# Side-chain replacements in a minibinder against ProX

The target is the prolyl-tRNA editing protein ProX from Bacillota.

Target sequence: MDDNEKKVYEVLEKLHIDYEKHDHPAVFTCREADIYTSGLKGVHTKNLFLRNRKGNSHYLVVMCEDKVLDVKSFGEIISEKNISFASPERMMKYLKLTPGSVSIFGIINDTEHSVMVYVDEDIMKEEFINSHPNVNTSTLVIKVSDMMRFLEESGNRYQTISLKIAQKP

Starting binder sequence: MTNPDKFFKTWGKQMSEEELKLQAKHLDEMLENGEDFNEDQKEFVEELRKIYPGYDDPKEVIKAVIKEL

The predicted pose of the binder on its target:
């Protein structure tokens, strides 16, 4: 079992968080993931790793999969003018994850608690969430209330936000 | 060809085609306004140039992405 995956289960079990574990072949895109996850209960999400212009602040945005993130609009919402996507190298540095495996549980690897987490308020309308356990070969189904408890216990700052839906294809 | 698979295994996994298009439009606006790219934005453009090798100018590759998507 991958060490990043193992850490997720250890944390969830320490917090007494129940989860359903669903193993599948490795998936590299949301479209591929949907093949194996479309029948699972819970909201499907995506995780975007962003930075400020200077590169000394990082943000993990957890949002409904069917929404499109407009980085300019996100920056306006959080009052930061120059938000951009962080590179795969920064993702590895701060979360110890590769693209395609990013999840909210990546903050387990953020030992300095420097990554700010933003949760789409539309996720809060759901009872369950689908999330990778830091690997792209499994999907967990967890109560949204338990995911929020995980965030509360993580030591990282977090908040819910209202995200605008981007209309442009 | 250099490595188009590298882009789709890295940067392309972070964002949908719609998000990629919005990112490209944002970078195009920055160039029109004379704004400098940070090192990650520069890497993004360089990885795109490997996919669209007929363009030497970052502005041209960015506009090609906007048009293709």
């Amino acid at each position: 079992m991958d060490d990043n995956e193992k850490k997720v289960y250890e944390v969830l079990e320490k917090l007494h968080i129940d989860y359903e574990k669903h193993d599948h072949p490795a998936v590299f895109t949301c479209r591929e993931a949907d093949i194996y996850t479309s029948g699972l209960k819970g909201v499907h999400t995506k995780n975007l790793f962003l930075r400020n212009r200077k590169g000394n602040s990082h943000y993990l945005v957890v949002m409904c999969e069917d929404k499109v993130l407009d980085v300019k609009s996100f920056g306006e919402i959080i009052s930061e003018k120059n938000i951009s996507f962080a590179s795969p190298e920064r993702m590895m540095k701060y979360l110890k994850l590769t693209p395609g495996s990013v999840s909210i549980f990546g903050i387990i690897n953020d030992t300095e608690h420097s990554v700010m987490v933003y949760v789409d308020e539309d996720i809060m309308k759901e009872e369950f969430i689908n999330s990778h356990p830091n690997v792209n070969t499994s999907t967990l189904v967890i109560k949204v209330s338990d995911m929020m408890r995980f965030l509360e216990e993580s030591g990282n700052r977090y908040q819910t936000i209202s995200l605008k839906i981007a209309q442009k294809p | 060809m250099t490595n188009p698979d590298k882009f789709f295994k890295t940067w392309g996994k972070q964002m949908s085609e719609e998000e990629l298009k919005l990112q490209a439009k944002h970078l195009d606006e920055m160039l029109e306004n004379g704004e400098d790219f940070n090192e990650d934005q520069k890497e993004f453009v360089e990885e795109l140039r490997k996919i669209y090798p007929g363009y030497d100018d970052p502005k041209e590759v960015i506009k090609a992405v906007i048009k293709e998507l």

All structures and effects on binding are a prediction model's estimates, presumably sensible but not measured.

## Helix 3 and the neighboring face of helix 1

The binder replacement Glu43→Leu is predicted to leave binding about the same, so the starting design remains the incumbent, the best design so far. Glu43, in helix 3, lies near the like charge of target Glu89. Leucine removes that pairing and only grazes target Ser87, which suggests that the repulsion costs little.

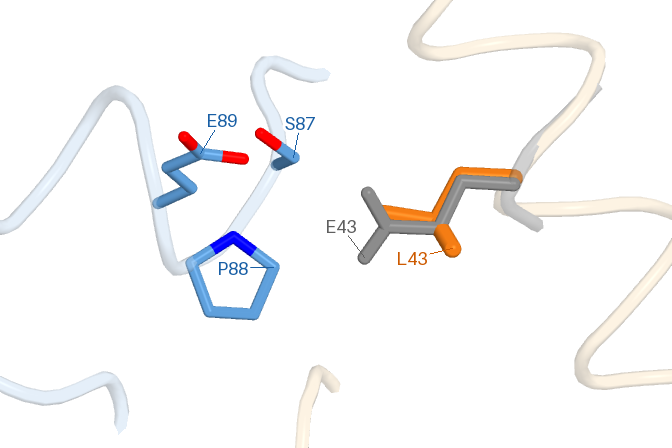
Glu43→Leu, with the old side chain in gray, the new one in orange, and target Ser87, Pro88 and Glu89 in blue. Throughout, dashed lines are the polar contacts of just the one model drawn; only those that persist from model to model count as bonds in the text.

Together, Trp11→Ile and Phe37→Gln are predicted to diminish binding, and neither is kept. In helix 1, Trp11 rests against target Ala86, Ser87 and Pro88, whereas the smaller isoleucine finds no stable partner. Binder loop position 37 loses its faint contact with target Arg53, and neighboring Asp36 loses a backbone hydrogen bond to that arginine. Loss of the broad indole surface is a plausible cause, although the replacements are not tested separately.

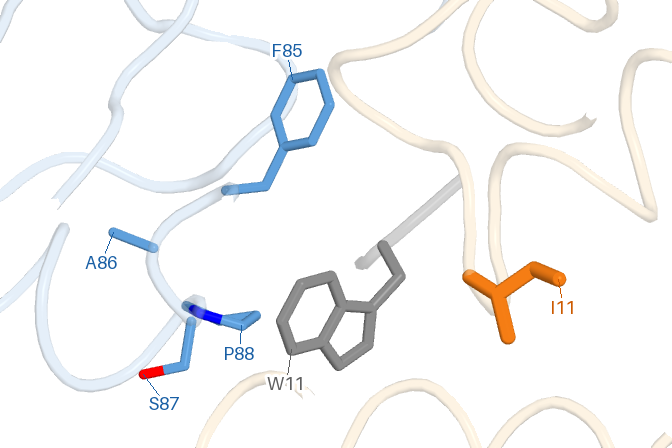
Trp11→Ile beside target Phe85, Ala86, Ser87 and Pro88.

## The loops and their flanking helices

Lys13→Asn is predicted to boost binding, and this mutant becomes the incumbent. In the loop after helix 1, lysine lies against target Phe28, Pro99 and Gly100, while asparagine meets Pro99 and Val102. Binder Gln14 also leaves target Met91 for Lys46 and Asn47, hydrogen bonding to the Asn47 backbone. A shorter residue at position 13 may let the loop seat its neighbor better.

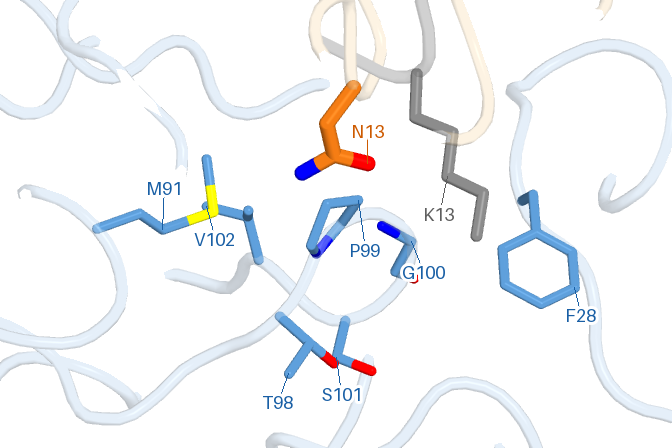
Lys13→Asn among target Phe28, Met91, Pro99, Gly100 and Val102.

Predicted binding is essentially unchanged by Asn38→Thr, which is not carried forward. In the loop before helix 3, Asn38 contacts target Arg51 and hydrogen bonds to Ser84; threonine leans on target Arg53 instead. Binder Gln41 also loses contact with Ser84, while binder Asn13 gains hydrogen bonds to the target backbone at Phe49 and Ala86. The gains and losses may cancel.

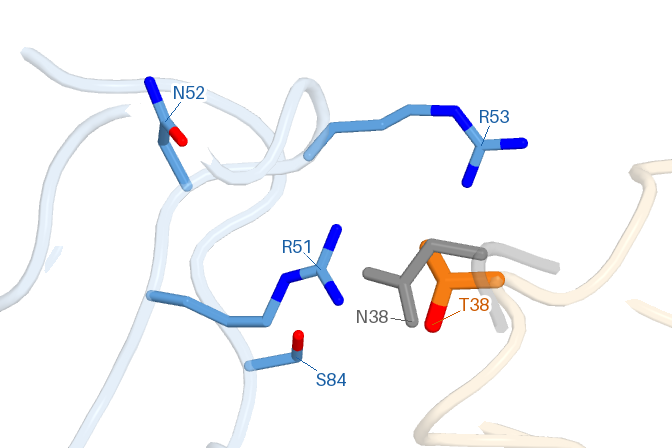
Asn38→Thr near target Arg51, Asn52, Arg53 and Ser84.

The mutant combining Glu18→Gln and Asp40→Ala is predicted to diminish binding sharply, and the incumbent stands. Position 18, in helix 2, touches target Val68 either way. Asp40, in helix 3, forms salt bridges with target Arg51 and Arg90 and hydrogen bonds to the side chain and backbone of Ser87, but alanine retains only packing against Arg51. The binder shifts, and its Glu29 loses a salt bridge to target Lys72. The contacts implicate position 40, though this mutant does not isolate it.

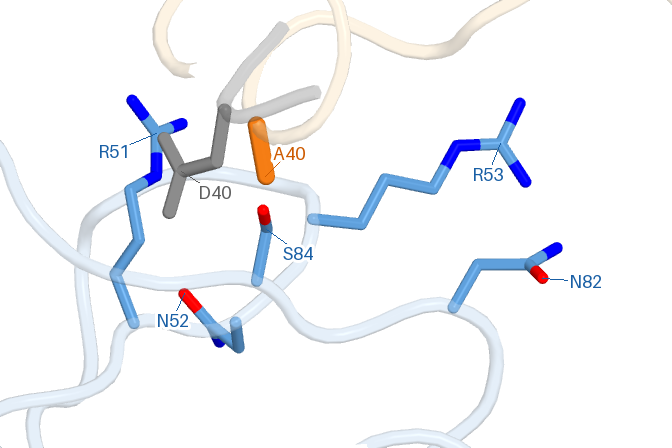
Asp40→Ala near target Arg51, Arg53 and Ser84, with the old binder overlaid on the new pose.

Glu43→Phe is predicted to diminish binding and is dropped. The ring replaces the charge near target Glu89 and settles against target Ser87 and Pro88, but binder Gln14 loses its hold on target Lys46 and Asn47. Since leucine is tolerated here, the cost may come from aromatic bulk disturbing the fit elsewhere.

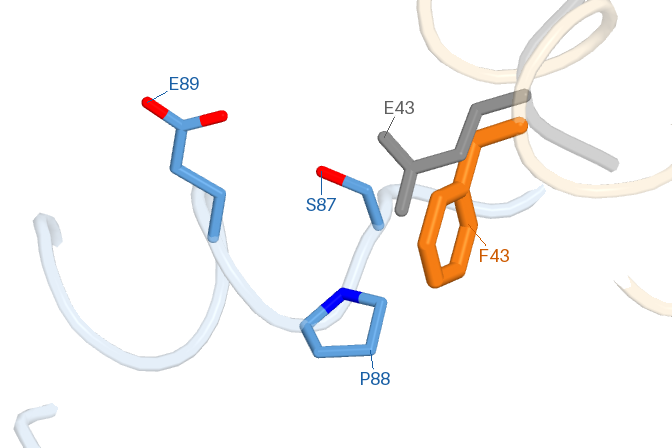
Glu43→Phe beside target Ser87, Pro88 and Glu89.

On its own, Asp40→Leu is predicted to diminish binding greatly, so aspartate stays. Leucine touches target Arg51, Asn52, Arg53, Ile83 and Ser84, but it cannot reproduce the salt bridges or the hydrogen bonds to target Ser87. Binder Glu43 pairs with Arg51 instead. Nonpolar packing appears to be a poor substitute for a carboxylate in this positively charged patch.

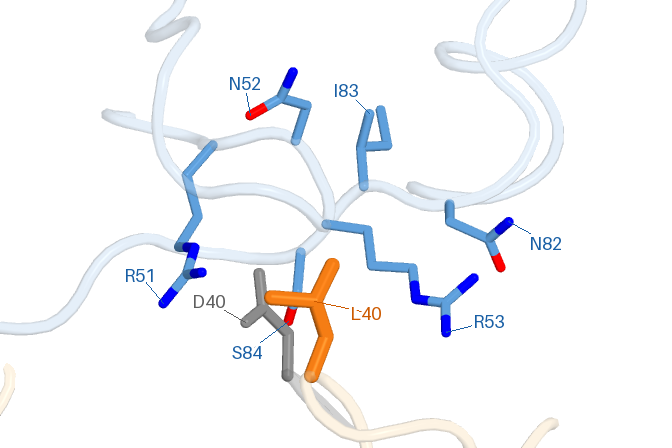
Asp40→Leu near target Arg51, Asn52, Arg53, Ile83 and Ser84, with the old binder overlaid on the new pose.

In helix 1, Thr10→Ile is predicted to diminish binding, leaving the incumbent in place. Threonine only brushes target Pro88 and Pro99, and isoleucine makes no lasting contact, so local contacts explain little. The effect may be indirect: binder Lys9 leaves target Phe28, and binder Gln14 moves from target Lys46 and Asn47 to Leu48 and Phe49.

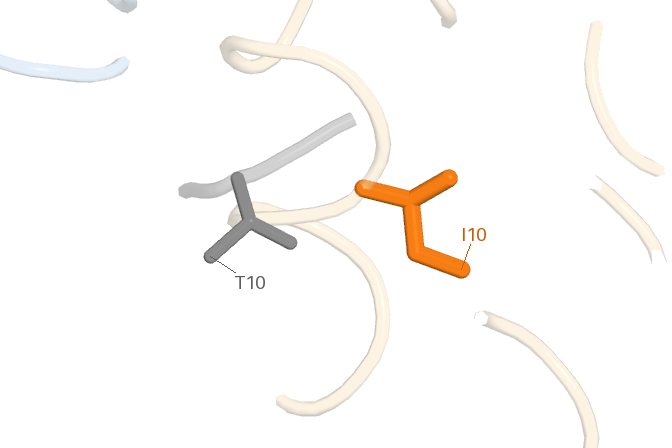
Thr10→Ile, with the old binder overlaid on the new pose and no target residue near enough to draw.

The helix 2 replacement Glu19→Tyr is predicted to diminish binding severely and is discarded. Both residues contact target Val68 and Leu69 and hydrogen bond to the Leu69 backbone. Tyrosine adds packing against target Leu48 and Phe85 but gives up the salt bridge to Lys46, and binder Gln14 again leaves target Lys46 and Asn47. The added surface apparently cannot repay these losses.

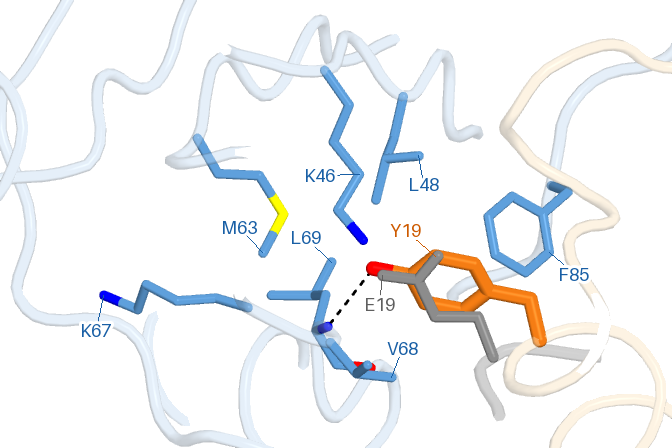
Glu19→Tyr among target Lys46, Leu48, Val68, Leu69 and Phe85.

Asp40→Tyr is predicted to diminish binding by a wide margin, and the incumbent is retained. Of the aspartate's interactions, only packing against target Arg51 survives. Binder Asn38 also loses target Arg51 and Ser84, and binder Glu39 loses its salt bridge to Arg51. A large neutral ring seems to disrupt the surrounding polar network.

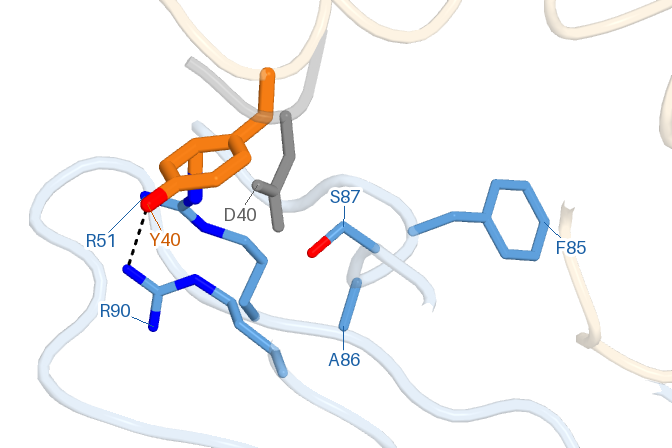
Asp40→Tyr near target Arg51, Ser87 and Arg90.

Made together in helix 1, Phe8→Tyr and Lys9→Gly are predicted to diminish binding, and neither is adopted. Phe8 lightly touches target Phe28 and Thr29, while Lys9 lies against Phe28 and forms a salt bridge with target Glu32. Neither new residue holds a contact, and binder Gln14 loses its hydrogen bond to the target Val102 backbone. Glycine may also loosen the helix, but the individual effects cannot be separated.

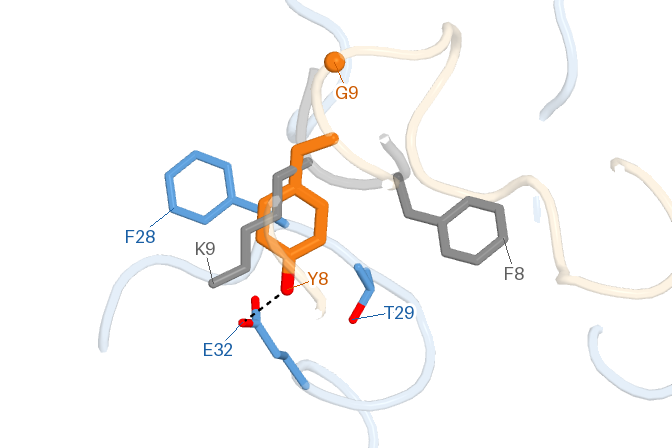
Phe8→Tyr and Lys9→Gly beside target Phe28, Thr29 and Glu32.

Pairing Thr10→Ser with Asp36→Glu is predicted to boost binding, and both join Asn13 in the new incumbent. Serine skims target Pro88 and Pro99 much as threonine does. Loop position 36 goes from a marginal contact with target Arg53 to a hydrogen bond made through its own backbone. Binder Asn13 also gains contacts with target Leu48 and Phe49. Better seating of the loops is a possible reason, with neither replacement credited alone.

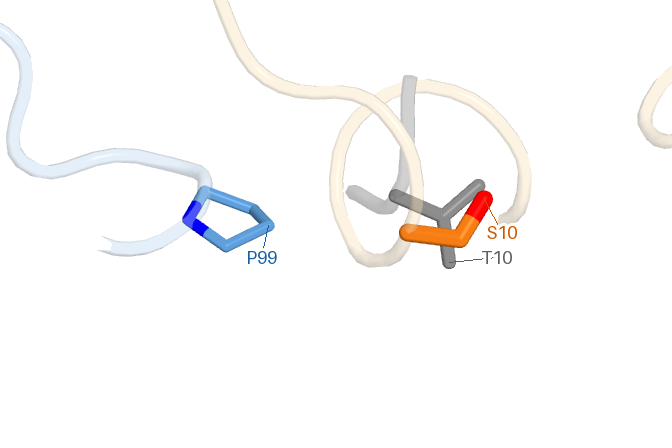
Thr10→Ser beside target Pro99.

Asn13→Gly is predicted to boost binding, making this mutant the incumbent. Asparagine here contacts target Leu48, Phe49, Phe85 and Met91 and hydrogen bonds to the target backbone, whereas glycine merely grazes target Phe28, Thr29, Pro99 and Gly100. Binder Gln14 gains contact with target Cys30, but contacts alone hardly explain the result. Glycine's small size and backbone freedom may relieve strain in the loop.

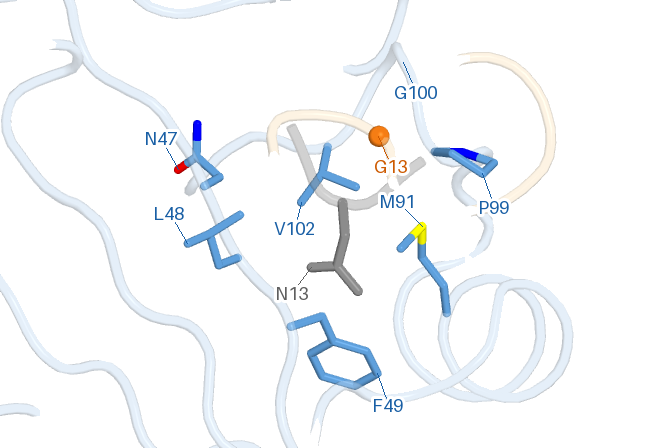
Asn13→Gly among target Leu48, Phe49, Met91, Pro99 and Gly100.

At the adjacent loop position, Gln14→Tyr is predicted to diminish binding strongly, so glutamine is kept. Gln14 fits against target Cys30, Lys46 and Asn47, hydrogen bonding to the Asn47 side chain and the backbones of Asn47 and Val102. Tyrosine instead lies against target Leu48, Phe85, Met91 and Pro99 and bonds to the Ala86 backbone, while binder Asp5 loses its salt bridge to target Arg31. The original site probably suits a slim amide that both donates and accepts hydrogen bonds.

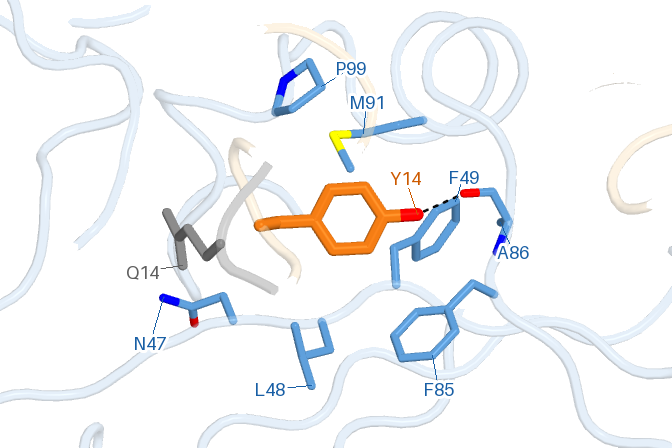
Gln14→Tyr among target Asn47, Leu48, Phe85, Ala86, Met91 and Pro99.

## Polar positions along the helices

The combination of Thr2→Glu and Asp40→Arg is predicted to diminish binding drastically and is set aside. Thr2 has no consistent target contact in the incumbent. The mutant cannot be placed reliably on the target, so its contacts are unknown. A positive charge facing target Arg51 and Arg90 is a likely cause, consistent with the other position 40 mutants, though a role for Glu2 is not excluded.

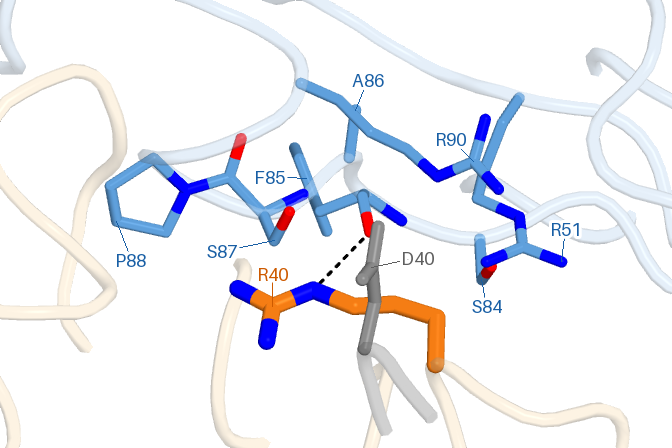
Asp40→Arg with target Arg51, Ser87 and Arg90.

Gln41→Ser makes no appreciable difference to predicted binding, and the incumbent stays. In helix 3, glutamine rests on target Ser84, which the shorter serine scarcely reaches. That contact appears to contribute little.

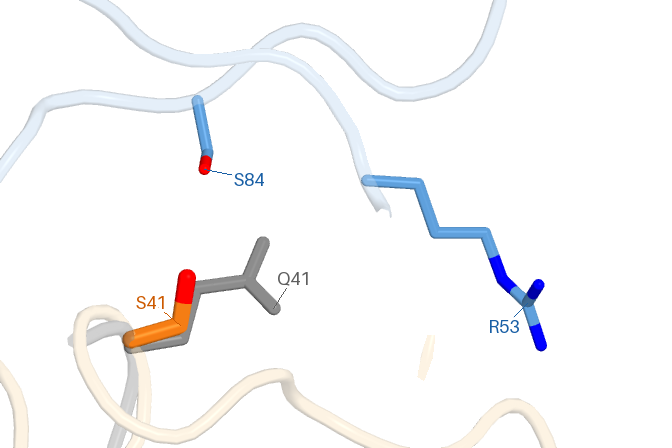
Gln41→Ser near target Arg53 and Ser84.

With Glu19→Asp, binding is predicted to hold steady, and glutamate is retained. Aspartate no longer packs against target Leu69, but it preserves the hydrogen bond to that residue's backbone, the salt bridge to target Lys46 and the contact with Val68. Set beside the tyrosine mutant, this suggests that charge matters more here than exact length.

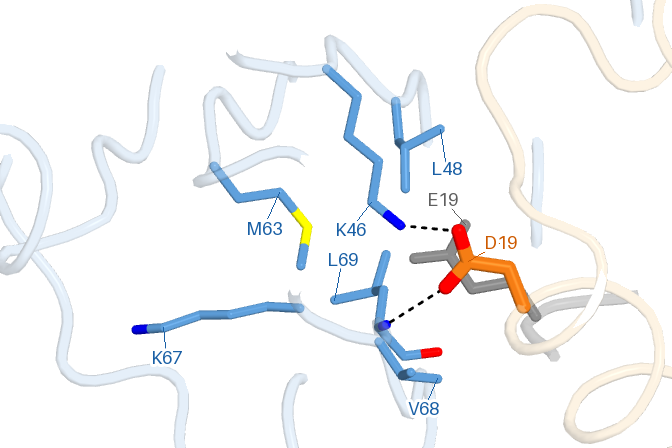
Glu19→Asp among target Lys46, Val68 and Leu69.

Lys9→Arg is predicted to have little effect on binding and is not adopted. Both helix 1 residues lie against target Phe28, and arginine adds a salt bridge to target Glu32. Such a pair may earn little if water competes for its charges.

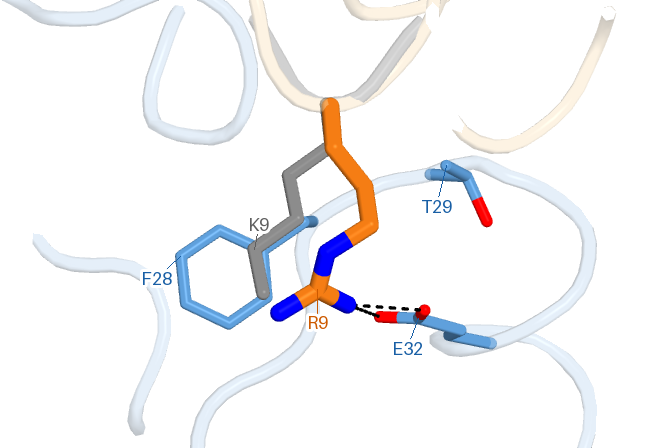
Lys9→Arg beside target Phe28, Thr29 and Glu32.

## The whole interface

The best design overall carries Thr10→Ser, Lys13→Gly (by way of asparagine) and Asp36→Glu. Together they are predicted to boost binding greatly over the start, and the interface is modelled with confidence.

Final binder sequence: MTNPDKFFKSWGGQMSEEELKLQAKHLDEMLENGEEFNEDQKEFVEELRKIYPGYDDPKEVIKAVIKEL

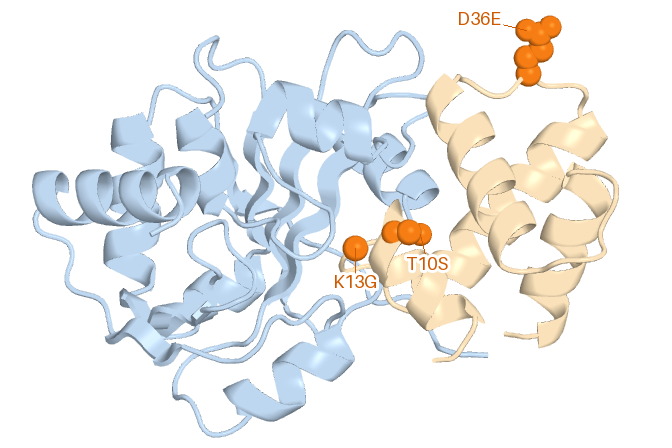
The final complex, with the target in pale blue, the binder in pale orange, and side chains that differ from the start as orange spheres.

The predictions favor a binder anchored by polar side chains at positions 14, 19 and 40. Position 40 calls for aspartate, engaging target Arg51, Arg90 and Ser87 with support from binder Glu39. Position 19 takes either acidic residue, to pair with target Lys46 and reach the Leu69 backbone. Position 14 favors glutamine, hydrogen bonded to target Asn47 and Val102.

Around these anchors, the predictions favor glycine at binder position 13. Evidence from paired replacements, which is less certain, supports tryptophan at 11 against target Phe85 to Pro88, a long basic residue at 9 against target Phe28, and serine at 10 together with glutamate at 36. Binder positions 38, 41 and 43 tolerate some change. The predictions disfavor isoleucine at 10, phenylalanine at 43 and, above all, trading an anchor's charge or hydrogen bonds for hydrophobic or aromatic packing.